Mutations in an antibody Fv against an IS150 helix-turn-helix protein

The binder covered a largely helical surface and its adjoining loops, where lysines and arginines surrounded an exposed phenylalanine. This surface belonged to the insertion element IS150 protein InsJ-like helix-turn-helix domain-containing protein from Coriobacteriales. Nothing was tested at the bench, and all structures and effects on binding were predictions of a model.

Target sequence: MPVMKGETRNSYPFETKMSAVKAHVEDGMTSAEAMKAYGIKSKSAFFRWCATYRDEGEDSLKPRKRGRPPKKRQ

Starting antibody Fv: VH: QVQLVQSGAEVKKPGSSVKVSCKASGGTSNEVAYHWVRQAPGQGLEWMGEIIQFDGSTDYNQRFKGRVTITADESTSTAYMELSSLRSEDTAVYYCARGPVYSRTLDGLIWGQGTLVTVSS VL: DIVMTQTPLSLSVTPGQPASISCRSSQSLEDSDGINILHWYLQKPGQSPQLLIYEASNRASGVPDRFSGSGSGTDFTLKISRVEAEDVGVYYCMQELLSPYTFGQGTKLEIK

Predicted starting complex, target first:
Amino acid sequence: MPVMKGETRNSYPFETKMSAVKAHVEDGMTSAEAMKAYGIKSKSAFFRWCATYRDEGEDSLKPRKRGRPPKKRQ
Amino acid sequence: QVQLVQSGAEVKKPGSSVKVSCKASGGTSNEVAYHWVRQAPGQGLEWMGEIIQFDGSTDYNQRFKGRVTITADESTSTAYMELSSLRSEDTAVYYCARGPVYSRTLDGLIWGQGTLVTVSS
Amino acid sequence: DIVMTQTPLSLSVTPGQPASISCRSSQSLEDSDGINILHWYLQKPGQSPQLLIYEASNRASGVPDRFSGSGSGTDFTLKISRVEAEDVGVYYCMQELLSPYTFGQGTKLEIK
């Protein structure tokens, strides 16, 4: 049975991060509710994702490819 | 630039409650947290809990077993901490601190001046 | 709860000499984005705590560059390259990764 061994607070699937962020930013769940619903443990990481999402949209939360610079908003 | 001013010192009897206020001036961001931290005489710092101003989310240190209630009034930029069922061990300076909910900006975490609460018969 | 352990608990330093304070956590303080959520505070005599270093290595605004932080995971260090008289007080590390947030015991720095 595969278990994510990268310690759960250090590795979240993109879909989990995006769903949690949208639940808070767009759908009006409190931060505590959204974090609990999606299993997010780190408040600091969660709010960082929310801020980045507001500024840059969905692509901002995708894993970065090796050697690729951060995208800038147009 | 943001300043936090706390309510004055209090002397309380065992079994009573205390409510300490923390008023912020000068800040414009609503994605901040207020933390409450206490320090018993001659002792270190103990985190009591926090509230996220924007959505009212709270988080408490379980060692207080529900004796702590933290609230905020966004319209007055004031956070409150209430500690119930006071004991002599609760004698401490109570600090509020305010800062962003994630990664520090150069504005940093700002602390109030502290409020001495003395619990004695 | 994440236990934070500071060493030494007391430190006496000749002015102008370096100082080093260790902070160890009972589990990794690295968040899912690779950021160590470990902060350093100084409480000068009779004052409120003040932030020195956030996220292991970033100096807070107004903090002199003789202060630096380093480390990752479970082992962190605060260094003062040349101690000055105004550096006296108690230094605390604090983790803000997982509630309840916890402080180290404090390291008292004195000038000898």
């Amino acid at each position: 049975m595969p278990v994510m061994k990268g310690e759960t607070r250090n590795s979240y699937p993109f879909e989990t991060k995006m769903s949690a962020v949208k639940a808070h930013v767009e759908d009006g769940m409190t931060s505590a509710e959204a974090m609990k619903a999606y299993g997010i443990k780190s408040k600091s990481a969660f709010f960082r994702w929310c801020a980045t999402y507001r500024d840059e949209g969905e692509d901002s939360l995708k894993p970065r490819k090796r050697g690729r610079p951060p995208k800038k908003r147009q | 630039q943001v300043q936090l001013v706390q309510s004055g010192a209090e002397v309380k009897k065992p079994g009573s409650s205390v409510k300490v206020s923390c008023k912020a001036s000068g800040g414009t961001s609503n994605e901040v947290a207020y933390h409450w931290v206490r320090q018993a005489p001659g002792q270190g710092l103990e985190w009591m809990g926090e509230i996220i101003q924007f959505d009212g989310s709270t988080d408490y240190n379980q060692r207080f077993k529900g004796r702590v209630t933290i609230t905020a009034d966004e319209s007055t930029s004031t956070a409150y901490m209430e500690l119930s069922s006071l004991r002599s061990e609760d004698t401490a300076v109570y600090y509020c601190a305010r800062g962003p909910v994630y990664s520090r900006t150069l504005d940093g975490l700002i602390w109030g001046q502290g409020t001495l609460v003395t619990v004695s018969s | 709860d994440i236990v934070m352990t500071q060493t030494p608990l007391s430190l006496s330093v000749t002015p102008g000499q370096p100082a080093s304070i260790s902070c160890r956590s009972s589990q990794s303080l690295e968040d899912s984005d690779g950021i160590n959520i470990l902060h350093w505070y100084l409480q000068k005599p009779g004052q409120s705590p003040q932030l020195l270093i956030y996220e292991a290595s970033n100096r807070a605004s107004g903090v002199p560059d003789r202060f630096s932080g380093s480390g990752s995971g479970t082992d962190f260090t605060l260094k003062i390259s040349r101690v000055e008289a105004e550096d006296v007080g108690v230094y605390y590390c604090m983790q803000e990764l997982l509630s309840p947030y916890t402080f180290g015991q404090g390291t008292k720095l004195e000038i000898k």

Numbering is sequential along each chain and follows no antibody scheme. Binder residues carry the label VH or VL, and unlabelled residues belong to the target. Each variant was compared with its parent sequence, the best design up to that point.

The first variant combined VL Asp31Gly and VL Leu97Val. The aspartate, in CDR-L1, had formed a salt bridge with Arg48, and the leucine, in CDR-L3, had grazed Lys41 and Ser42. Predicted binding was far weaker, and both mutations were dropped. The model could not place this variant reliably. Losing the salt bridge was a plausible cause, though the valine may have contributed.

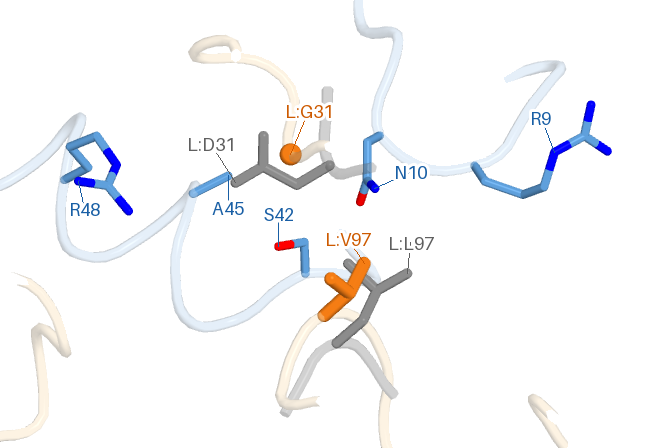
VL Asp31Gly and VL Leu97Val near Ser42 and Arg48, with old side chains in gray, new ones in orange and target residues in blue. Here and below, any dashes link polar atoms that lie close in one sampled model; a bond that most other predictions lack is treated as absent in the text.

VH Ser57Thr was paired with VL Ile35Tyr. The CDR-H2 serine had hydrogen-bonded to Ser31 and the backbone of Ala32, while the CDR-L1 isoleucine had rested against Arg48. Predicted binding was about the same, so the parent sequence stayed. The tyrosine still lay against Arg48, but the threonine lost the hydrogen bonds. New contacts elsewhere, including a salt bridge from VL Glu55 to Arg48, may have compensated.

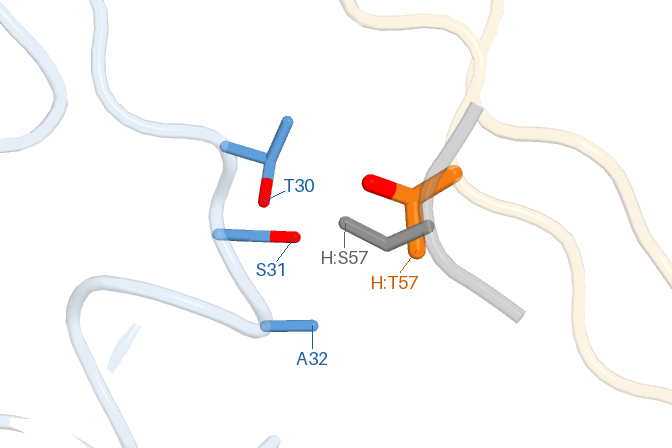
VH Ser57Thr beside Thr30, Ser31 and Ala32.

In CDR-L3, VL Leu98Glu and VL Tyr101Met replaced a leucine lying against Lys41 and a tyrosine just within reach of Lys43. The pair was predicted to weaken binding and was discarded. The glutamate only brushed Lys41, and the methionine made no lasting contact. An opposite charge near a lysine did not guarantee a salt bridge, and the lost packing probably carried a cost.

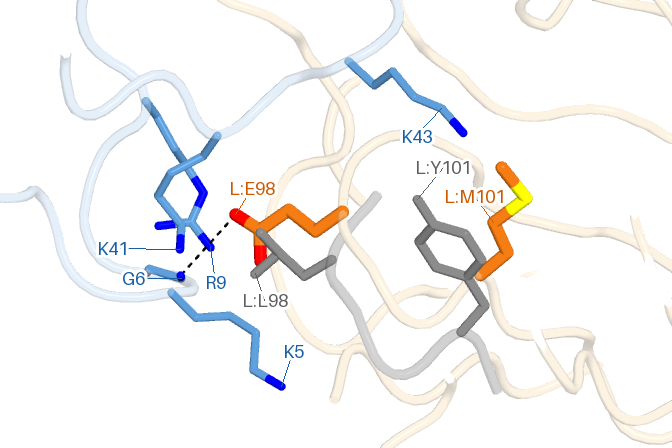
VL Leu98Glu and VL Tyr101Met with Arg9, Lys41 and Lys43.

VH Glu31Arg and VH Asp55Pro came next. The CDR-H1 glutamate had paired with Arg54, and the CDR-H2 aspartate had touched Thr30 and hydrogen-bonded to the side chain and backbone of Ser31. By the model, this variant was far less likely to bind, and it was set aside. No dependable complex emerged. The arginine may have repelled Arg54, and proline could not have reproduced the aspartate's hydrogen bonds.

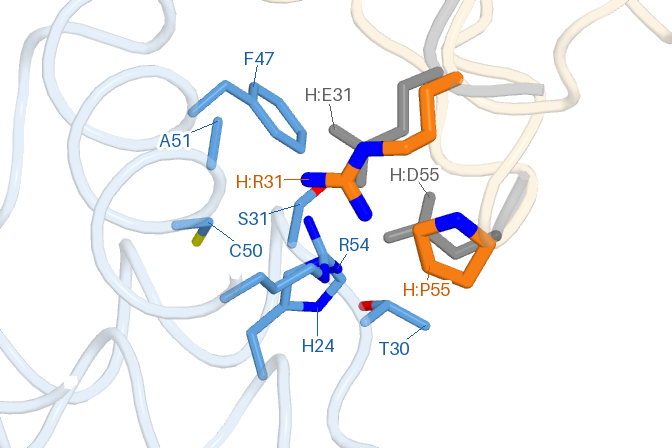
VH Glu31Arg and VH Asp55Pro, laid onto the parent's pose near Thr30, Ser31 and Arg54.

VH Glu31Met altered the same partner of Arg54, together with VL Ser32Gly, where the CDR-L1 serine had sat against Asn10 and Tyr12. Predicted binding hardly moved, and neither mutation was kept. The methionine skimmed Phe47, the glycine lightly touched Asn10 and Ala45, and VL Asp31 gained packing against Ala45. The salt bridge to Arg54 therefore appeared dispensable in this setting.

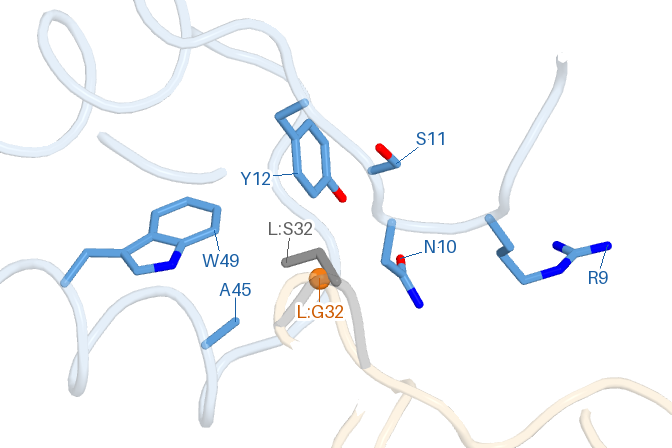
VL Ser32Gly near Asn10, Tyr12 and Ala45.

VH Ser57Thr again replaced the serine bonded to Ser31 and Ala32, now with VL Glu30Gln, at a CDR-L1 position that had grazed Arg9 and Asn10. The model found this variant about as likely to bind as the parent sequence, which was retained. The threonine again lost the hydrogen bonds, and the glutamine just reached Gly6. New hydrogen bonds from VH Glu31 to His24 and from VL Asp31 to Ser44 perhaps offset the loss.

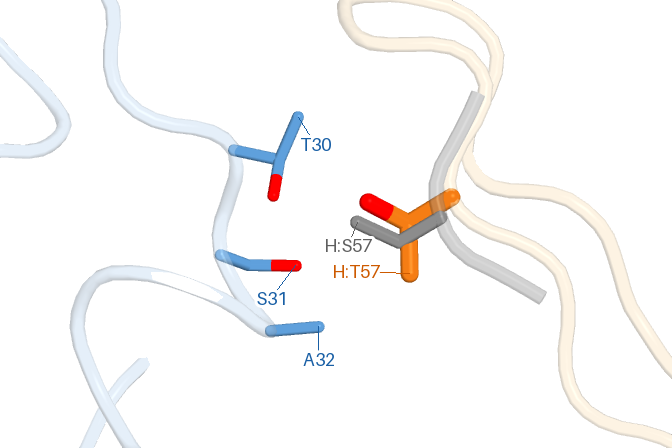
VH Ser57Thr with the target segment Thr30, Ser31 and Ala32.

VL Asp31Ser changed only the aspartate that paired with Arg48. Predicted binding was weaker, so the aspartate remained. The serine made just a glancing contact with Thr8. Although VL Glu55 picked up a salt bridge to Arg48, this apparently could not replace a carboxylate at VL position 31, a reading consistent with the earlier glycine variant.

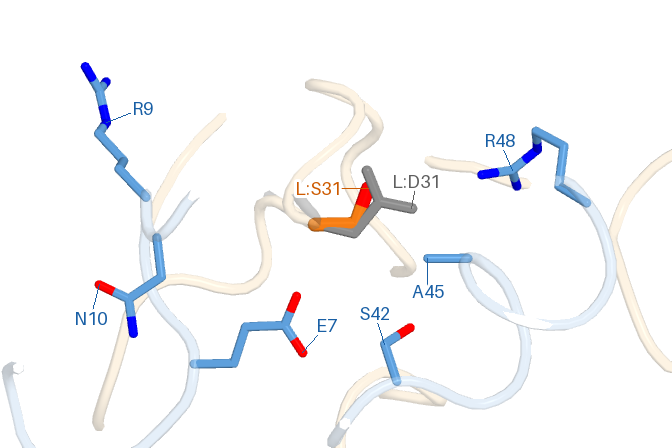
VL Asp31Ser with Arg9, Asn10, Ala45 and Arg48.

VH Phe54Tyr added a hydroxyl to the CDR-H2 ring that leaned on His24. The mutation was predicted to strengthen binding and entered the parent sequence. The tyrosine kept that packing, hydrogen-bonded to His24 and also met Phe47, while VL Tyr101 gained a hydrogen bond to Lys43. Histidine offers both a flat ring and polar nitrogens, which probably suited an aromatic partner bearing a hydroxyl.

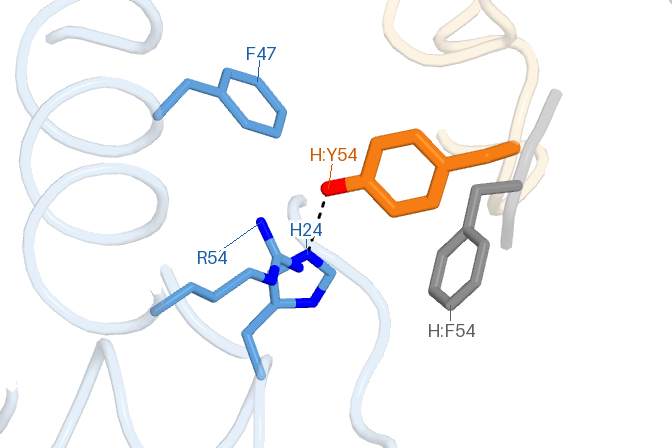
VH Phe54Tyr with His24, Phe47 and Arg54.

VH Val101Lys and VL Leu98Tyr replaced a CDR-H3 valine resting on Phe47 and the leucine against Lys41. The variant was less likely to bind, by the model, and was not carried forward. The lysine still contacted Phe47, and the new tyrosine covered Lys41 and Ser42, but VH Tyr54 lost its packing against His24 and Phe47. A long, charged side chain may have disturbed this aromatic cluster, although its effect was not isolated.

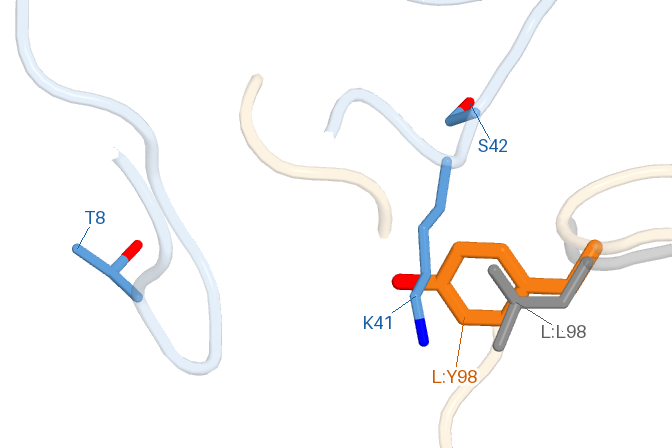
VL Leu98Tyr near Thr8, Lys41 and Ser42.

VH Ile52Leu was combined with VH Arg104Glu. The CDR-H2 isoleucine had pressed against Phe47, and the CDR-H3 arginine had brushed Lys71, Lys72 and Arg73. Predicted binding was much weaker, and the parent sequence stood. The leucine still met Phe47, the glutamate found no steady partner, and VH Ser57 lost its packing against Ala32. These small changes did not explain so large a loss.

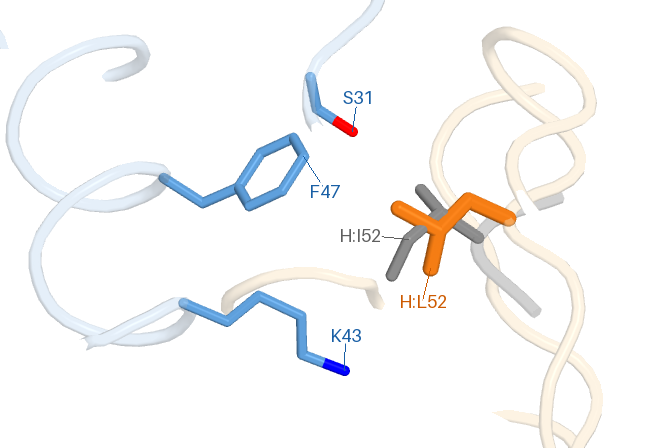
VH Ile52Leu among Ser31, Lys43 and Phe47.

VH Arg104Phe replaced the same arginine near the target's tail, alongside VL Gly34Gln, at a CDR-L1 position with no stable contact. The pair left predicted binding essentially unchanged and was not adopted. The phenylalanine made no lasting contact and the glutamine only grazed Gly67, suggesting that neither position contributed much directly at this stage.

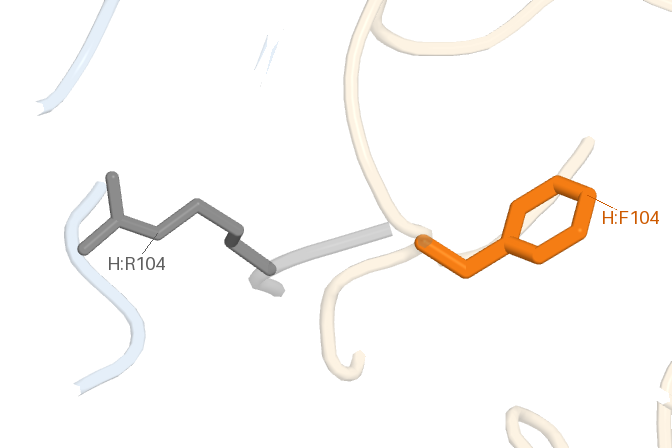
VH Arg104Phe, with the parent laid onto the new pose and no target residue close enough to draw.

VL Gly34Ala added a methyl group at that same unengaged position. Predicted binding was similar, and the glycine stayed. VH Ser57 gained hydrogen bonds to Thr30 and the Ser31 backbone, but the alanine itself formed no steady contact, which probably explained the tolerance.

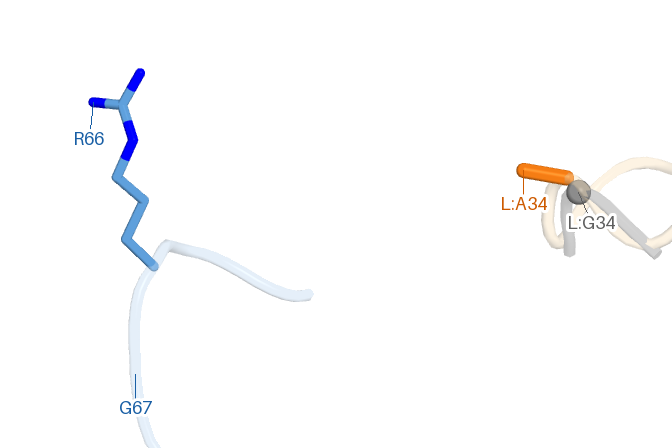
VL Gly34Ala with Arg66 and Gly67.

In CDR-H2, VH Asp55Asn and VH Asp59Arg replaced the aspartate that engaged Thr30 and Ser31 and the one that formed a salt bridge with Lys43. Together they were predicted to weaken binding greatly and were rejected. The model gave no trustworthy arrangement of the complex. An arginine facing Lys43 was probably repulsive, and a neutral amide may have held Ser31 less well.

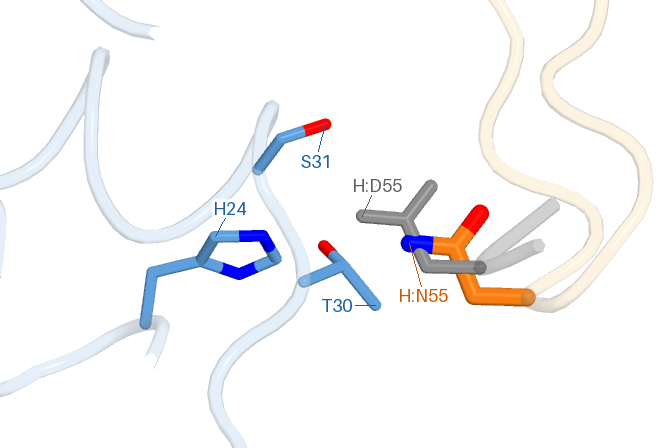
VH Asp55Asn, laid onto the parent's pose near His24, Thr30 and Ser31.

VH Pro100Arg was tried with VL Leu98Tyr. The CDR-H3 proline had made no steady contact, while the leucine had lain against Lys41. Predicted binding was stronger, and both mutations joined the parent sequence. The tyrosine again spanned Lys41 and Ser42. The arginine found no stable partner, but nearby VH Tyr102 gained packing against Cys50 and Arg54, while VH Tyr54 lost its packing against Phe47. Removing the proline may have let CDR-H3 settle differently. Because VL Leu98Tyr had also appeared in a variant with weaker predicted binding, its own contribution remained uncertain.

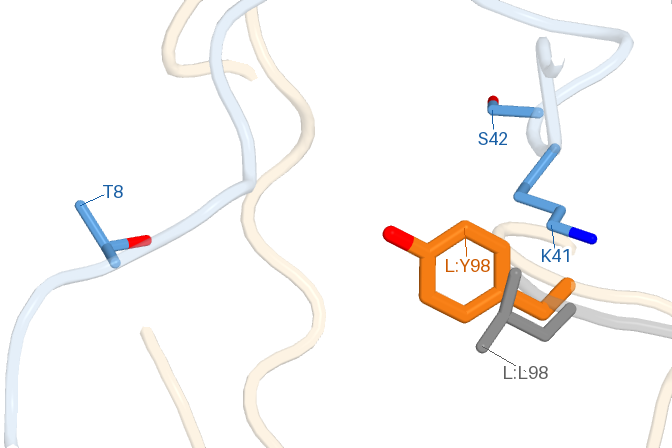
VL Leu98Tyr beside Thr8, Lys41 and Ser42.

VH Glu50Ile accompanied VH Tyr102Phe. The CDR-H2 glutamate had both packed against Lys43 and formed a salt bridge with it. The CDR-H3 tyrosine had contacted Phe47, Cys50, Ala51 and Arg54, with a backbone hydrogen bond to Arg73. By the model, the variant was more likely to bind, and both mutations were kept. The isoleucine retained the packing against Lys43, whose charge was still met by VH Asp59. The phenylalanine lay against Val25, Cys50, Ala51 and Arg54, VH Tyr54 regained Phe47, and VH Arg104 paired with Glu56. A ring without a hydroxyl plausibly suited this mostly nonpolar patch, but neither mutation was tested alone.

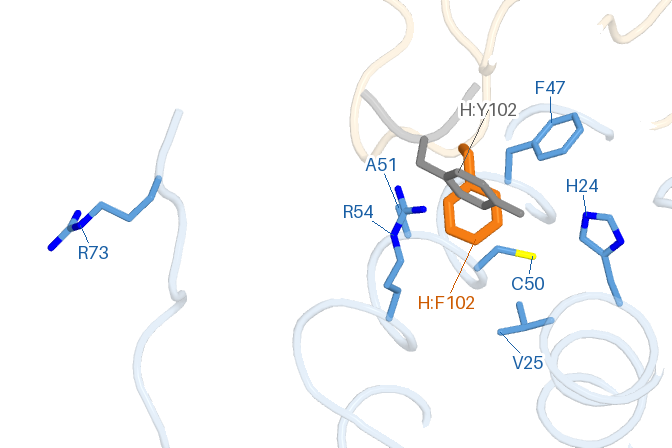
VH Tyr102Phe with Val25, Phe47, Cys50, Ala51 and Arg54.

The best design overall carried VH Glu50Ile, VH Phe54Tyr, VH Pro100Arg, VH Tyr102Phe and VL Leu98Tyr. Its predicted binding was far stronger than that of the starting Fv, and its interface was modelled with confidence.

Final sequence: VH: QVQLVQSGAEVKKPGSSVKVSCKASGGTSNEVAYHWVRQAPGQGLEWMGIIIQYDGSTDYNQRFKGRVTITADESTSTAYMELSSLRSEDTAVYYCARGRVFSRTLDGLIWGQGTLVTVSS VL: DIVMTQTPLSLSVTPGQPASISCRSSQSLEDSDGINILHWYLQKPGQSPQLLIYEASNRASGVPDRFSGSGSGTDFTLKISRVEAEDVGVYYCMQELYSPYTFGQGTKLEIK

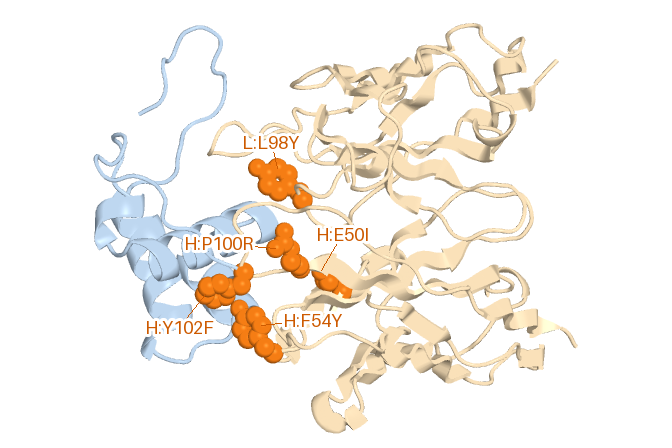
The whole final complex, with the target in pale blue, the binder in pale orange and side chains that differ from the start as orange spheres.

Against this target, the predictions favored a nonpolar center bordered by well-placed carboxylates. At the center, VH Ile52 and VH Val101 covered Phe47, VH Phe102 occupied the patch around Val25 and Cys50, and VH Tyr54 offered His24 both a ring and a hydrogen bond. At the border, VL Asp31 and VL Asp33 paired with Arg48, VH Asp59 paired with Lys43, and VH Asp55 and the small VH Ser57 supplied hydrogen bonds around Ser31. Uncharged packing from VH Ile50 and VL Tyr98 suited Lys43 and Lys41. Single mutations gave the firmest support to tyrosine at VH position 54 and aspartate at VL position 31.

Paired mutations suggested, less certainly, what to avoid: positive charges facing Lys43, Arg54 or Phe47, loss of the aspartate at VH position 55, and glutamate in place of packing at VL position 98. The predictions also disfavored VH Ile52Leu together with VH Arg104Glu, so the target's basic character alone was a poor guide to where an acidic side chain belonged.